The target is the L-amino acid N-acyltransferase YncA from Paenibacillus.

Target sequence: MIRRAEATDAEAIAQVHVASWQSTYRGIVPDIYLDNMSVERRVEYWGSILSKPLYEHELIVLEQQGQVVGFANGGPNRERKYRYDAEIYALYLLQRVQGQGYGKAMVHQLIESFSREGYRSMLVWALKDNPAVQFYERLGAKPIEQKEIMIGGIALMECALGWGDLTAAL

Starting antibody Fv, each chain numbered sequentially: VH: QVQLQESGPGLVKPSQTLSLTCTVSGYSSTNIYFDNWIRQHPGKGLEWIGYINSDGSTFYNPSLKSRVTISRDTSKNQFSLKLSSVTAADTAVYYCARIEGESWYWGQGTLVTVSS VL: DVVMTQSPLSLPVTLGQPASISCRSSQSLQKRFTNNYLEWFQQRPGQSPRLLIYGASDRASGVPDRFSGSGSGTDFTLKISRVEAEDVGVYYCYQYSRFPDTFGQGTKLEIK

Predicted complex (target, then binder):
Amino acid sequence: MIRRAEATDAEAIAQVHVASWQSTYRGIVPDIYLDNMSVERRVEYWGSILSKPLYEHELIVLEQQGQVVGFANGGPNRERKYRYDAEIYALYLLQRVQGQGYGKAMVHQLIESFSREGYRSMLVWALKDNPAVQFYERLGAKPIEQKEIMIGGIALMECALGWGDLTAAL
Amino acid sequence: QVQLQESGPGLVKPSQTLSLTCTVSGYSSTNIYFDNWIRQHPGKGLEWIGYINSDGSTFYNPSLKSRVTISRDTSKNQFSLKLSSVTAADTAVYYCARIEGESWYWGQGTLVTVSS
Amino acid sequence: DVVMTQSPLSLPVTLGQPASISCRSSQSLQKRFTNNYLEWFQQRPGQSPRLLIYGASDRASGVPDRFSGSGSGTDFTLKISRVEAEDVGVYYCYQYSRFPDTFGQGTKLEIK
Repeated sequence: MIRRAEATDAEAIAQVHVASWQSTYRGIVPDIYLDNMSVERRVEYWGSILSKPLYEHELIVLEQQGQVVGFANGGPNRERKYRYDAEIYALYLLQRVQGQGYGKAMVHQLIESFSREGYRSMLVWALKDNPAVQFYERLGAKPIEQKEIMIGGIALMECALGWGDLTAAL
Repeated sequence: QVQLQESGPGLVKPSQTLSLTCTVSGYSSTNIYFDNWIRQHPGKGLEWIGYINSDGSTFYNPSLKSRVTISRDTSKNQFSLKLSSVTAADTAVYYCARIEGESWYWGQGTLVTVSS
Repeated sequence: DVVMTQSPLSLPVTLGQPASISCRSSQSLQKRFTNNYLEWFQQRPGQSPRLLIYGASDRASGVPDRFSGSGSGTDFTLKISRVEAEDVGVYYCYQYSRFPDTFGQGTKLEIK
């Protein structure tokens, strides 16, 4: 079941966030960075996000049998120099629920939310070597930009992928 | 820097199709851009016609959408406007403009007069 | 469509004096997820438009600091702290928070 996140979900979202990074980015991001990720810092972060008015972002969770197993976060494009209207800030699923269509369902729900607010387009940033790049491409996103970022003391390439027309993305 | 130049006929007869081309030259620092057509009626303000973005998606002003086509020819670094069934009300200076990040790059504008 | 209404439409100003241009939208430009996507353009006589302000308040590259923008929701203002001769032209507000994109009708700034 996909639903809006509630303030009480902060710990569960933080656990999914850390676990998903550790499972997804092994071999891409340095092991010491992944192994030192703090669930407690992520609880603080997501707790802060959930305390803010909902007009600033969208945050949804995937729940199975009373357990949060995935989440997606999005809102206005934070880099004002791009005219893509919306942005996926995060999309993570626990490894055991991947490959079952849930990621697609959460992206579609973000697109529907943004379309109701009159947004025309959306982008997402993903590490170039992240399998999610192919996932977004299968959903109709196109590569549009690359930049270098520093994670764990190394330089990695990040790709922007975009949907230029949200009505066509479904 | 990106530079834009409009080209096309300056005179179009009523009921015909207005056709303009914008040639884009220079170096772009990004693959994220929006190629717009904007017009300015004589002695009046600016009107947004529509754009084609870098992935080919188009958005048109609803007041014109049944008459407007914006398209791109990537092999020539060009994008084009077609406005069908023109009347004297379509007489205007037509600008092409590219948005890259926080920057707008405008063509010089070209006057298109609709007159018999 | 969102109607952008500028005031005044004609603005004669003495050199060195401040100028203020108002832009009002028929609907709030702030949406659930969006901060005011409003821009100000300057069009000098015989020239193409030039971006002055984006995001309601941020100066575009190369724009002198005598230009400032403010406002949110439905009410936006462009201010010139000290008008110079080169500031003659027509000023437009432009919004892209709500489809379709729309311009104000323009404010012609002239030196008295």

All structures and binding outcomes here are computed predictions, not measurements.

## Trial 1

How does heavy Ile32Thr/Phe59Leu compare with the starting design?

Result: It is a poorer predicted binder, so the start remains the running best. In CDR-H1, Ile32 rests against target Tyr82, Tyr84, Ile144 and Glu145; in CDR-H2, Phe59 covers target Arg120 and Asp165. Smaller side chains may fill these sites less well, but the variant cannot be placed reliably.

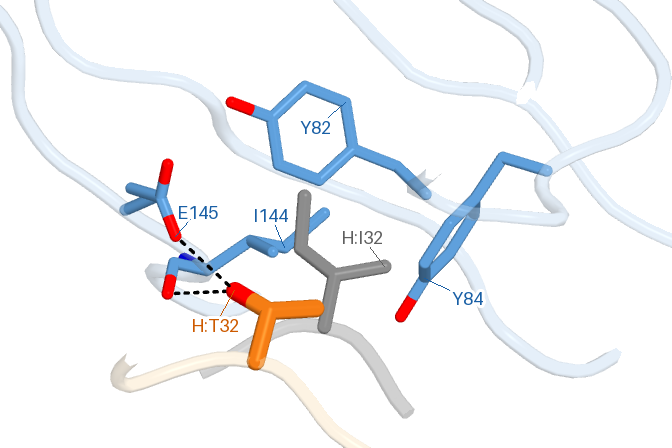
Heavy Ile32Thr near target Tyr82, Tyr84, Ile144 and Glu145, with the old side chain gray, the new orange and target residues blue. These views use one predicted model apiece and draw its polar contacts as dashes; only those that persist from model to model count as bonds in the text.

## Trial 2

What does heavy Phe34Tyr/Ser57Ala do?

Result: Predicted affinity is much higher, making this the running best. Tyr34 keeps phenylalanine's packing against target Arg83 and Tyr84 and adds a hydrogen bond to the Arg83 backbone, plausibly through its hydroxyl. Ala57, like serine, touches target Gly164. Heavy Tyr51 also gains a hydrogen bond to target Arg120. Neither swap can be credited alone.

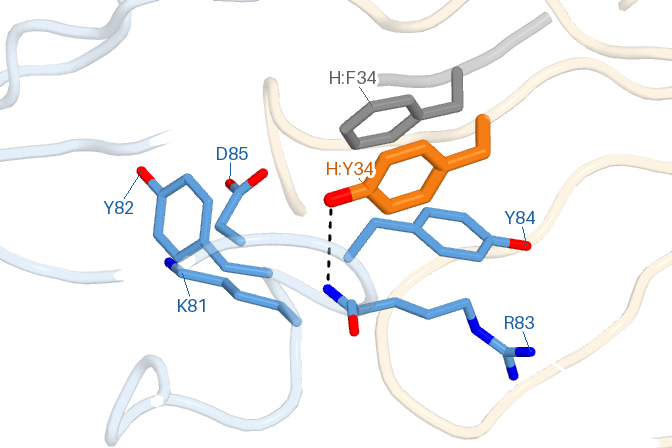
Heavy Phe34Tyr beside target Lys81 to Asp85.

## Trial 3

How does heavy Tyr34Phe with light Asn35Asp/Ala56Val fare?

Result: It comes out far behind in the prediction and is dropped. Phe34 loses the backbone hydrogen bond and the packing on target Tyr84. In CDR-L1, Asp35 trades a hydrogen bond to target Tyr119 for a salt bridge to target Arg80, which apparently cannot compensate. Light position 56 has no steady contact either way.

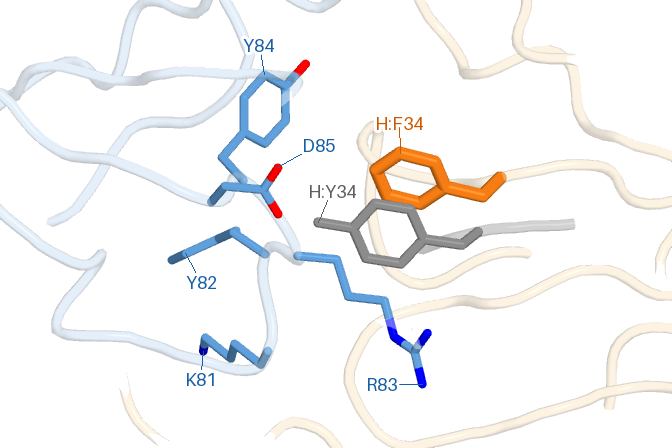
Heavy Tyr34Phe beside target Lys81 to Asp85.

## Trial 4

What follows from light Phe33Leu/Asn36Lys/Tyr96Trp?

Result: The swaps are predicted to stabilize the complex and join the running best. In CDR-L3, Trp96 gives up target Tyr84, keeps Arg83 and gains a hydrogen bond from its backbone to Arg120. Leu33 retains only target Tyr55 and Glu56 from phenylalanine's broad footprint, while Lys36 grazes the target loop around Glu79. These mixed changes do not clearly explain the gain.

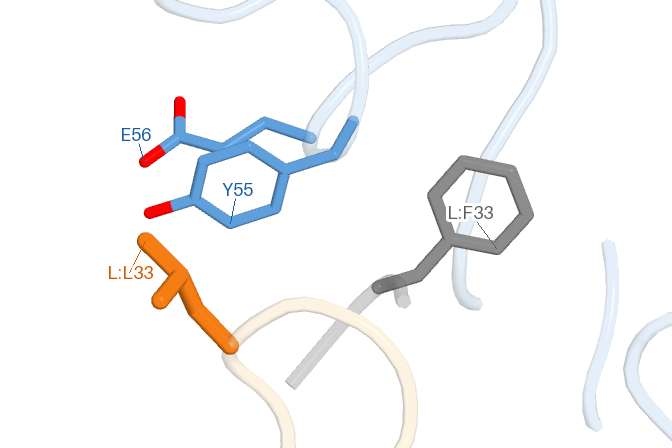
Light Phe33Leu near target Tyr55 and Glu56, with the old binder laid onto the new pose.

## Trial 5

What is the effect of heavy Tyr34Ser with light Tyr37Ser/Arg98Tyr?

Result: The combination is predicted to be very harmful and is discarded. Ser34 still touches target Arg83 but loses tyrosine's hydrogen bond, which in the running best goes to the Tyr84 backbone. Serine's hydroxyl probably lacks the reach. Ser37 loses faint contacts with target Asp85 and Tyr119, and Tyr98 lacks arginine's hydrogen bond to the target Glu117 backbone.

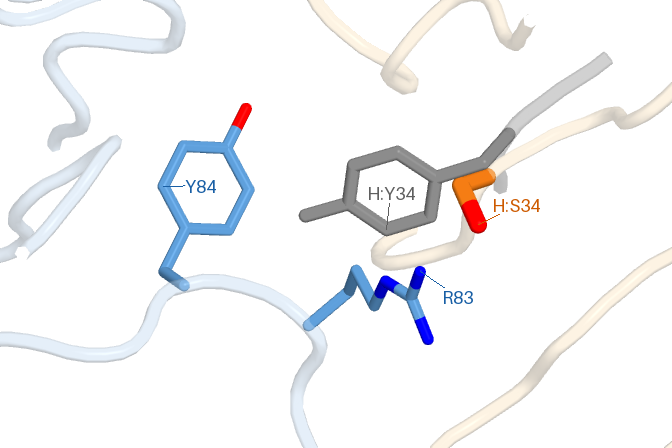
Heavy Tyr34Ser beside target Arg83 and Tyr84.

## Trial 6

Where does heavy Tyr34Phe with light Thr34Leu land?

Result: Predicted affinity is lower, and the running best stands. Heavy Phe34 lies against target Arg83 and Tyr84 but has no hydroxyl to bond with the backbone. Light Leu34 keeps target Pro76 and adds Arg78, while light Lys31 loses its hydrogen bond to target Gly118. Extra packing seems not to replace these polar links.

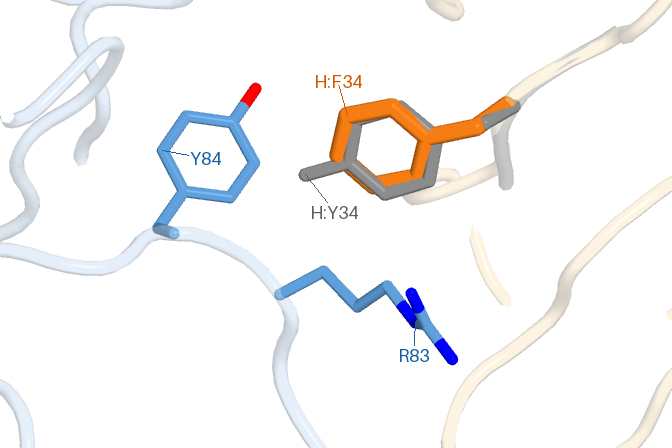
Heavy Tyr34Phe beside target Arg83 and Tyr84.

## Trial 7

How does heavy Gly101Phe with light Tyr54Gly compare?

Result: This poorer predicted binder is set aside. In CDR-H3, Phe101 settles against target Lys81 and Tyr82, where glycine only brushed the loop. Framework Gly54 loses a faint contact with target Arg80, and light Trp96 no longer bonds to target Arg120. The added ring may shift the fit, though either swap could be responsible.

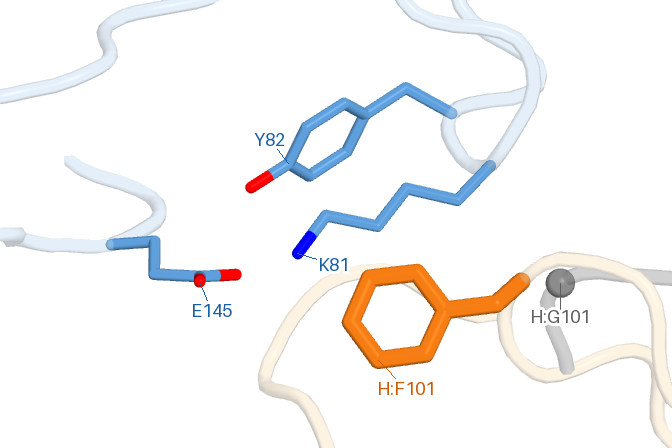
Heavy Gly101Phe near target Lys81, Tyr82 and Glu145.

## Trial 8

What happens with light Arg32Met/Asp58Trp?

Result: The pair is predicted to destabilize the complex severely and is not kept. Arg32 forms salt bridges with target Glu58 and Glu117 and hydrogen bonds to the Leu54 and Tyr55 backbone. Asp58, in CDR-L2, pairs with target Arg80. No dependable pose emerges, plausibly because neutral replacements cannot form these salt bridges.

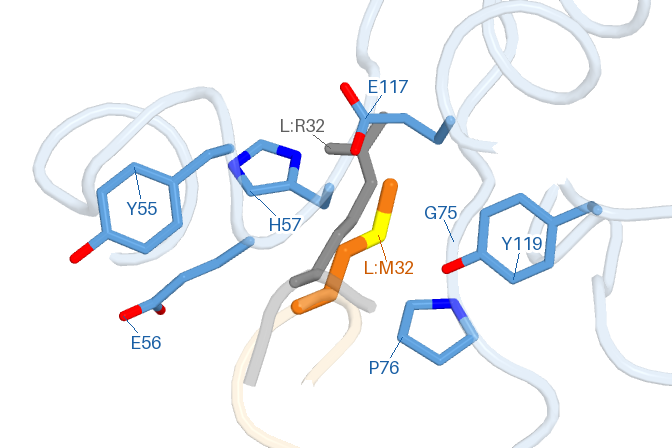
Light Arg32Met near target Tyr55, Glu56, Pro76 and Glu117.

## Trial 9

What does light Glu39Lys/Asp101Leu do?

Result: Predicted affinity is far lower, so the running best is unchanged. Glu39 pairs with target Arg83, and Asp101 with target Arg120. The variant's placement is uncertain, but lysine would likely repel the first arginine, and leucine offers the second no countercharge.

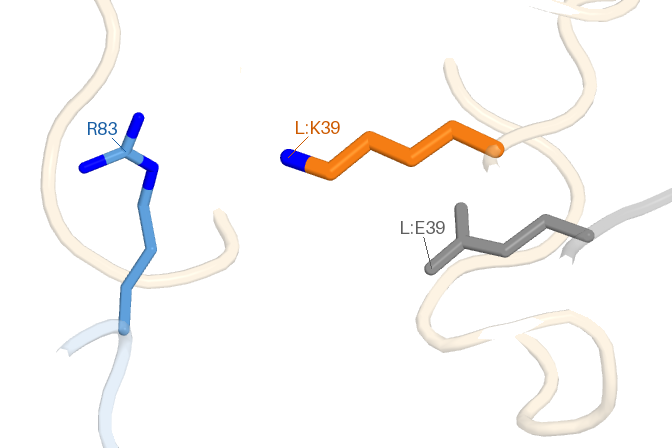
Light Glu39Lys beside target Arg83.

## Trial 10

How does heavy Tyr34Phe with light Arg32Lys fare?

Result: It comes out behind in the prediction and is dropped. Phe34 again lacks the backbone hydrogen bond. Lys32 preserves packing against target Tyr55, Glu56 and Pro76 but loses arginine's salt bridges and hydrogen bonds. Charge alone may be insufficient here, since arginine's branched tip can engage several partners at once.

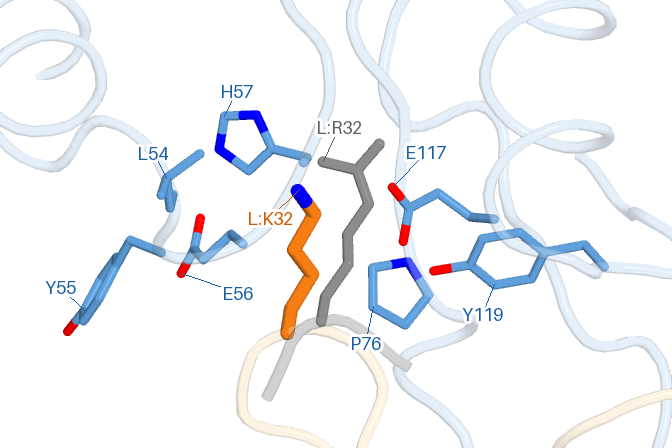
Light Arg32Lys near target Leu54, Tyr55, Glu56, Pro76 and Glu117.

## Trial 11

What is the effect of light Lys31Tyr/Phe99Ile?

Result: The variant is a much poorer predicted binder and is discarded. Lys31 pairs with target Asp85, bonds to the Gly118 backbone and lies along Tyr119; Phe99 rests on target Arg120. With no trustworthy new pose, lost charge pairing and the loss of a flat ring against arginine are only possible causes.

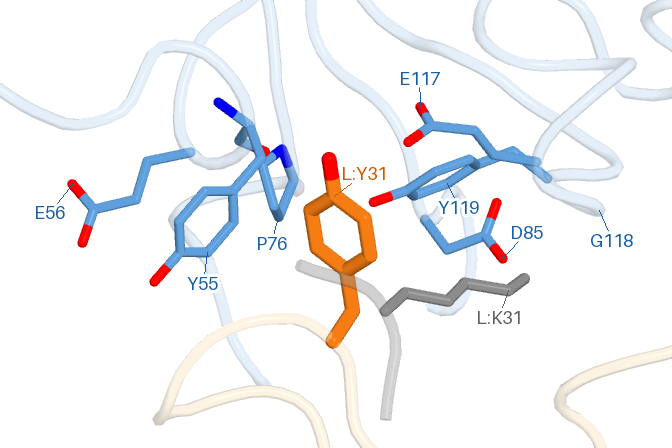
Light Lys31Tyr near target Asp85, Glu117, Gly118 and Tyr119, with the variant laid onto the earlier design's pose.

## Trial 12

Where does heavy Phe59His with light Tyr54Trp land?

Result: It falls far behind in the prediction, and the running best holds. His59 touches target Arg120 and Asp165 as phenylalanine does, and Trp54 sits more fully against target Arg80 than tyrosine does. The contacts do not explain the drop.

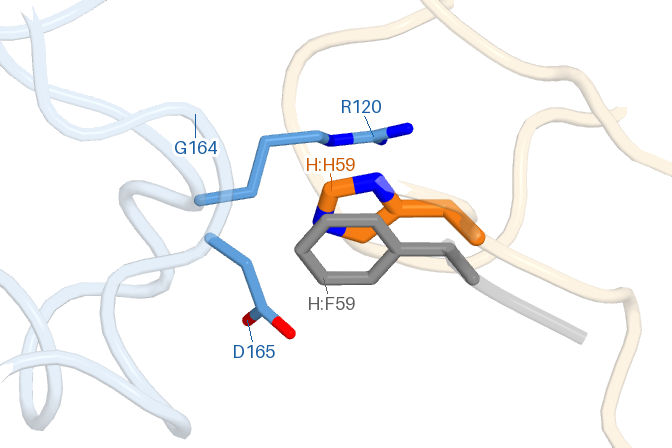
Heavy Phe59His near target Arg120, Gly164 and Asp165.

## Trial 13

What follows from heavy Tyr33Val/Asp55Asn?

Result: The pair is predicted to be helpful and becomes the running best. Position 33 has no steady contact before or after. In CDR-H2, Asn55 leaves target Lys142, engages Tyr84 more closely and moves its backbone partner from Gly164 to Gly162. An amide, able to donate as well as accept hydrogen bonds, may suit this exposed backbone. Heavy Asn31 and Ile32 also gain contact with target Glu145, so Val33 could contribute indirectly.

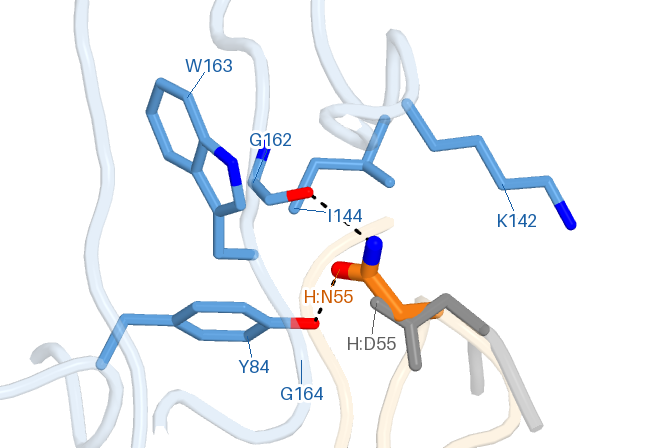
Heavy Asp55Asn near target Tyr84, Lys142, Gly162 and Gly164.

## Trial 14

How does heavy Tyr34Leu/Glu102Lys compare?

Result: Predicted affinity is lower, and the swaps are not kept. Leu34 still touches target Arg83 but loses Tyr84 and the hydrogen bonds to both residues' backbone. Lys102 gives up glutamate's contact with target Lys81, perhaps through repulsion, and only grazes Tyr82. The light chain also loses its hold on target Arg80.

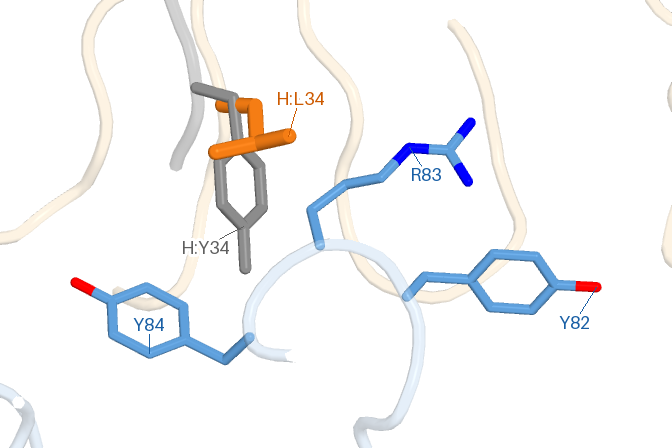
Heavy Tyr34Leu beside target Tyr82, Arg83 and Tyr84.

## Trial 15

What happens with light Lys31Phe/Asn35Trp?

Result: The swaps are predicted to be strongly harmful and are dropped. Phenylalanine cannot reproduce the Lys31 salt bridge to target Asp85, and tryptophan adds bulk where Asn35 just skims target Arg80. Either might matter, but the variant has no reliable pose.

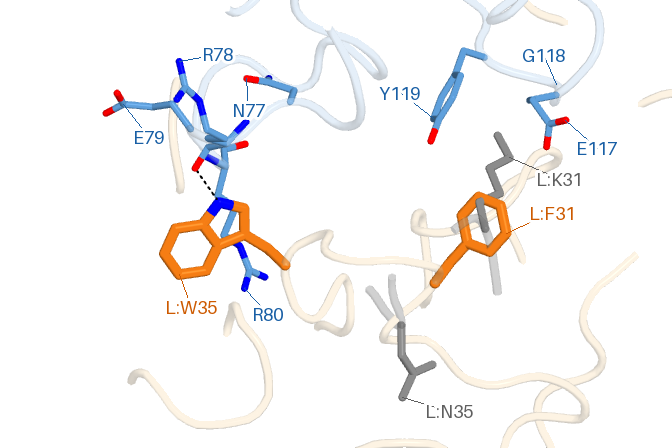
Light Lys31Phe/Asn35Trp near target Asn77 to Arg80 and Glu117 to Tyr119.

## What the predictions favor

The overall best is the trial 13 design, a far better predicted binder than the start. It carries heavy Tyr33Val/Phe34Tyr/Asp55Asn/Ser57Ala and light Phe33Leu/Asn36Lys/Tyr96Trp.

Final sequence: VH: QVQLQESGPGLVKPSQTLSLTCTVSGYSSTNIVYDNWIRQHPGKGLEWIGYINSNGATFYNPSLKSRVTISRDTSKNQFSLKLSSVTAADTAVYYCARIEGESWYWGQGTLVTVSS VL: DVVMTQSPLSLPVTLGQPASISCRSSQSLQKRLTNKYLEWFQQRPGQSPRLLIYGASDRASGVPDRFSGSGSGTDFTLKISRVEAEDVGVYYCYQWSRFPDTFGQGTKLEIK

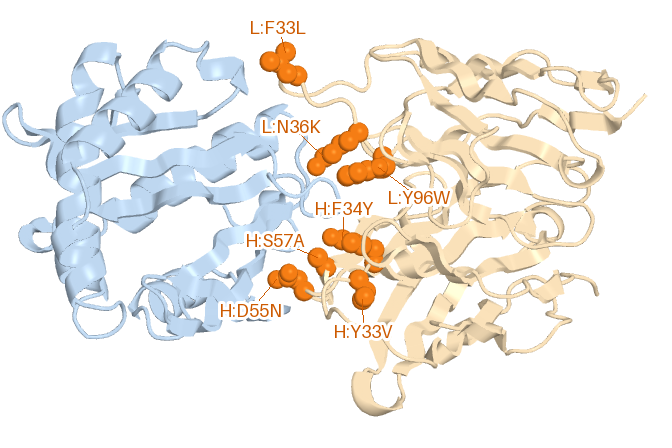
The final complex, with the target pale blue, the binder pale orange and side chains that differ from the start as orange spheres.

Every trial combines swaps, so preferences at single positions are inferences. On the heavy chain, the predictions favor tyrosine at 34, whose ring and hydroxyl meet target Arg83 and Tyr84; every variant replacing it falls behind. They also favor isoleucine at 32 against target Tyr82, Tyr84 and Ile144, asparagine at 55 beside target Tyr84 and Gly162, and phenylalanine at 59 over target Arg120.

On the light chain, they favor complementary charges: Lys31 for target Asp85, Arg32 for target Glu58 and Glu117, and the acidic Glu39, Asp58 and Asp101 for target Arg83, Arg80 and Arg120, respectively. Aromatic Trp96 and Phe99 add packing against target Arg83 and Arg120.

The modelled outcomes argue against neutralizing or reversing those charges, giving up heavy Tyr34's backbone hydrogen bonds, or adding large rings at lightly touching positions such as heavy 101 and light 35 and 54.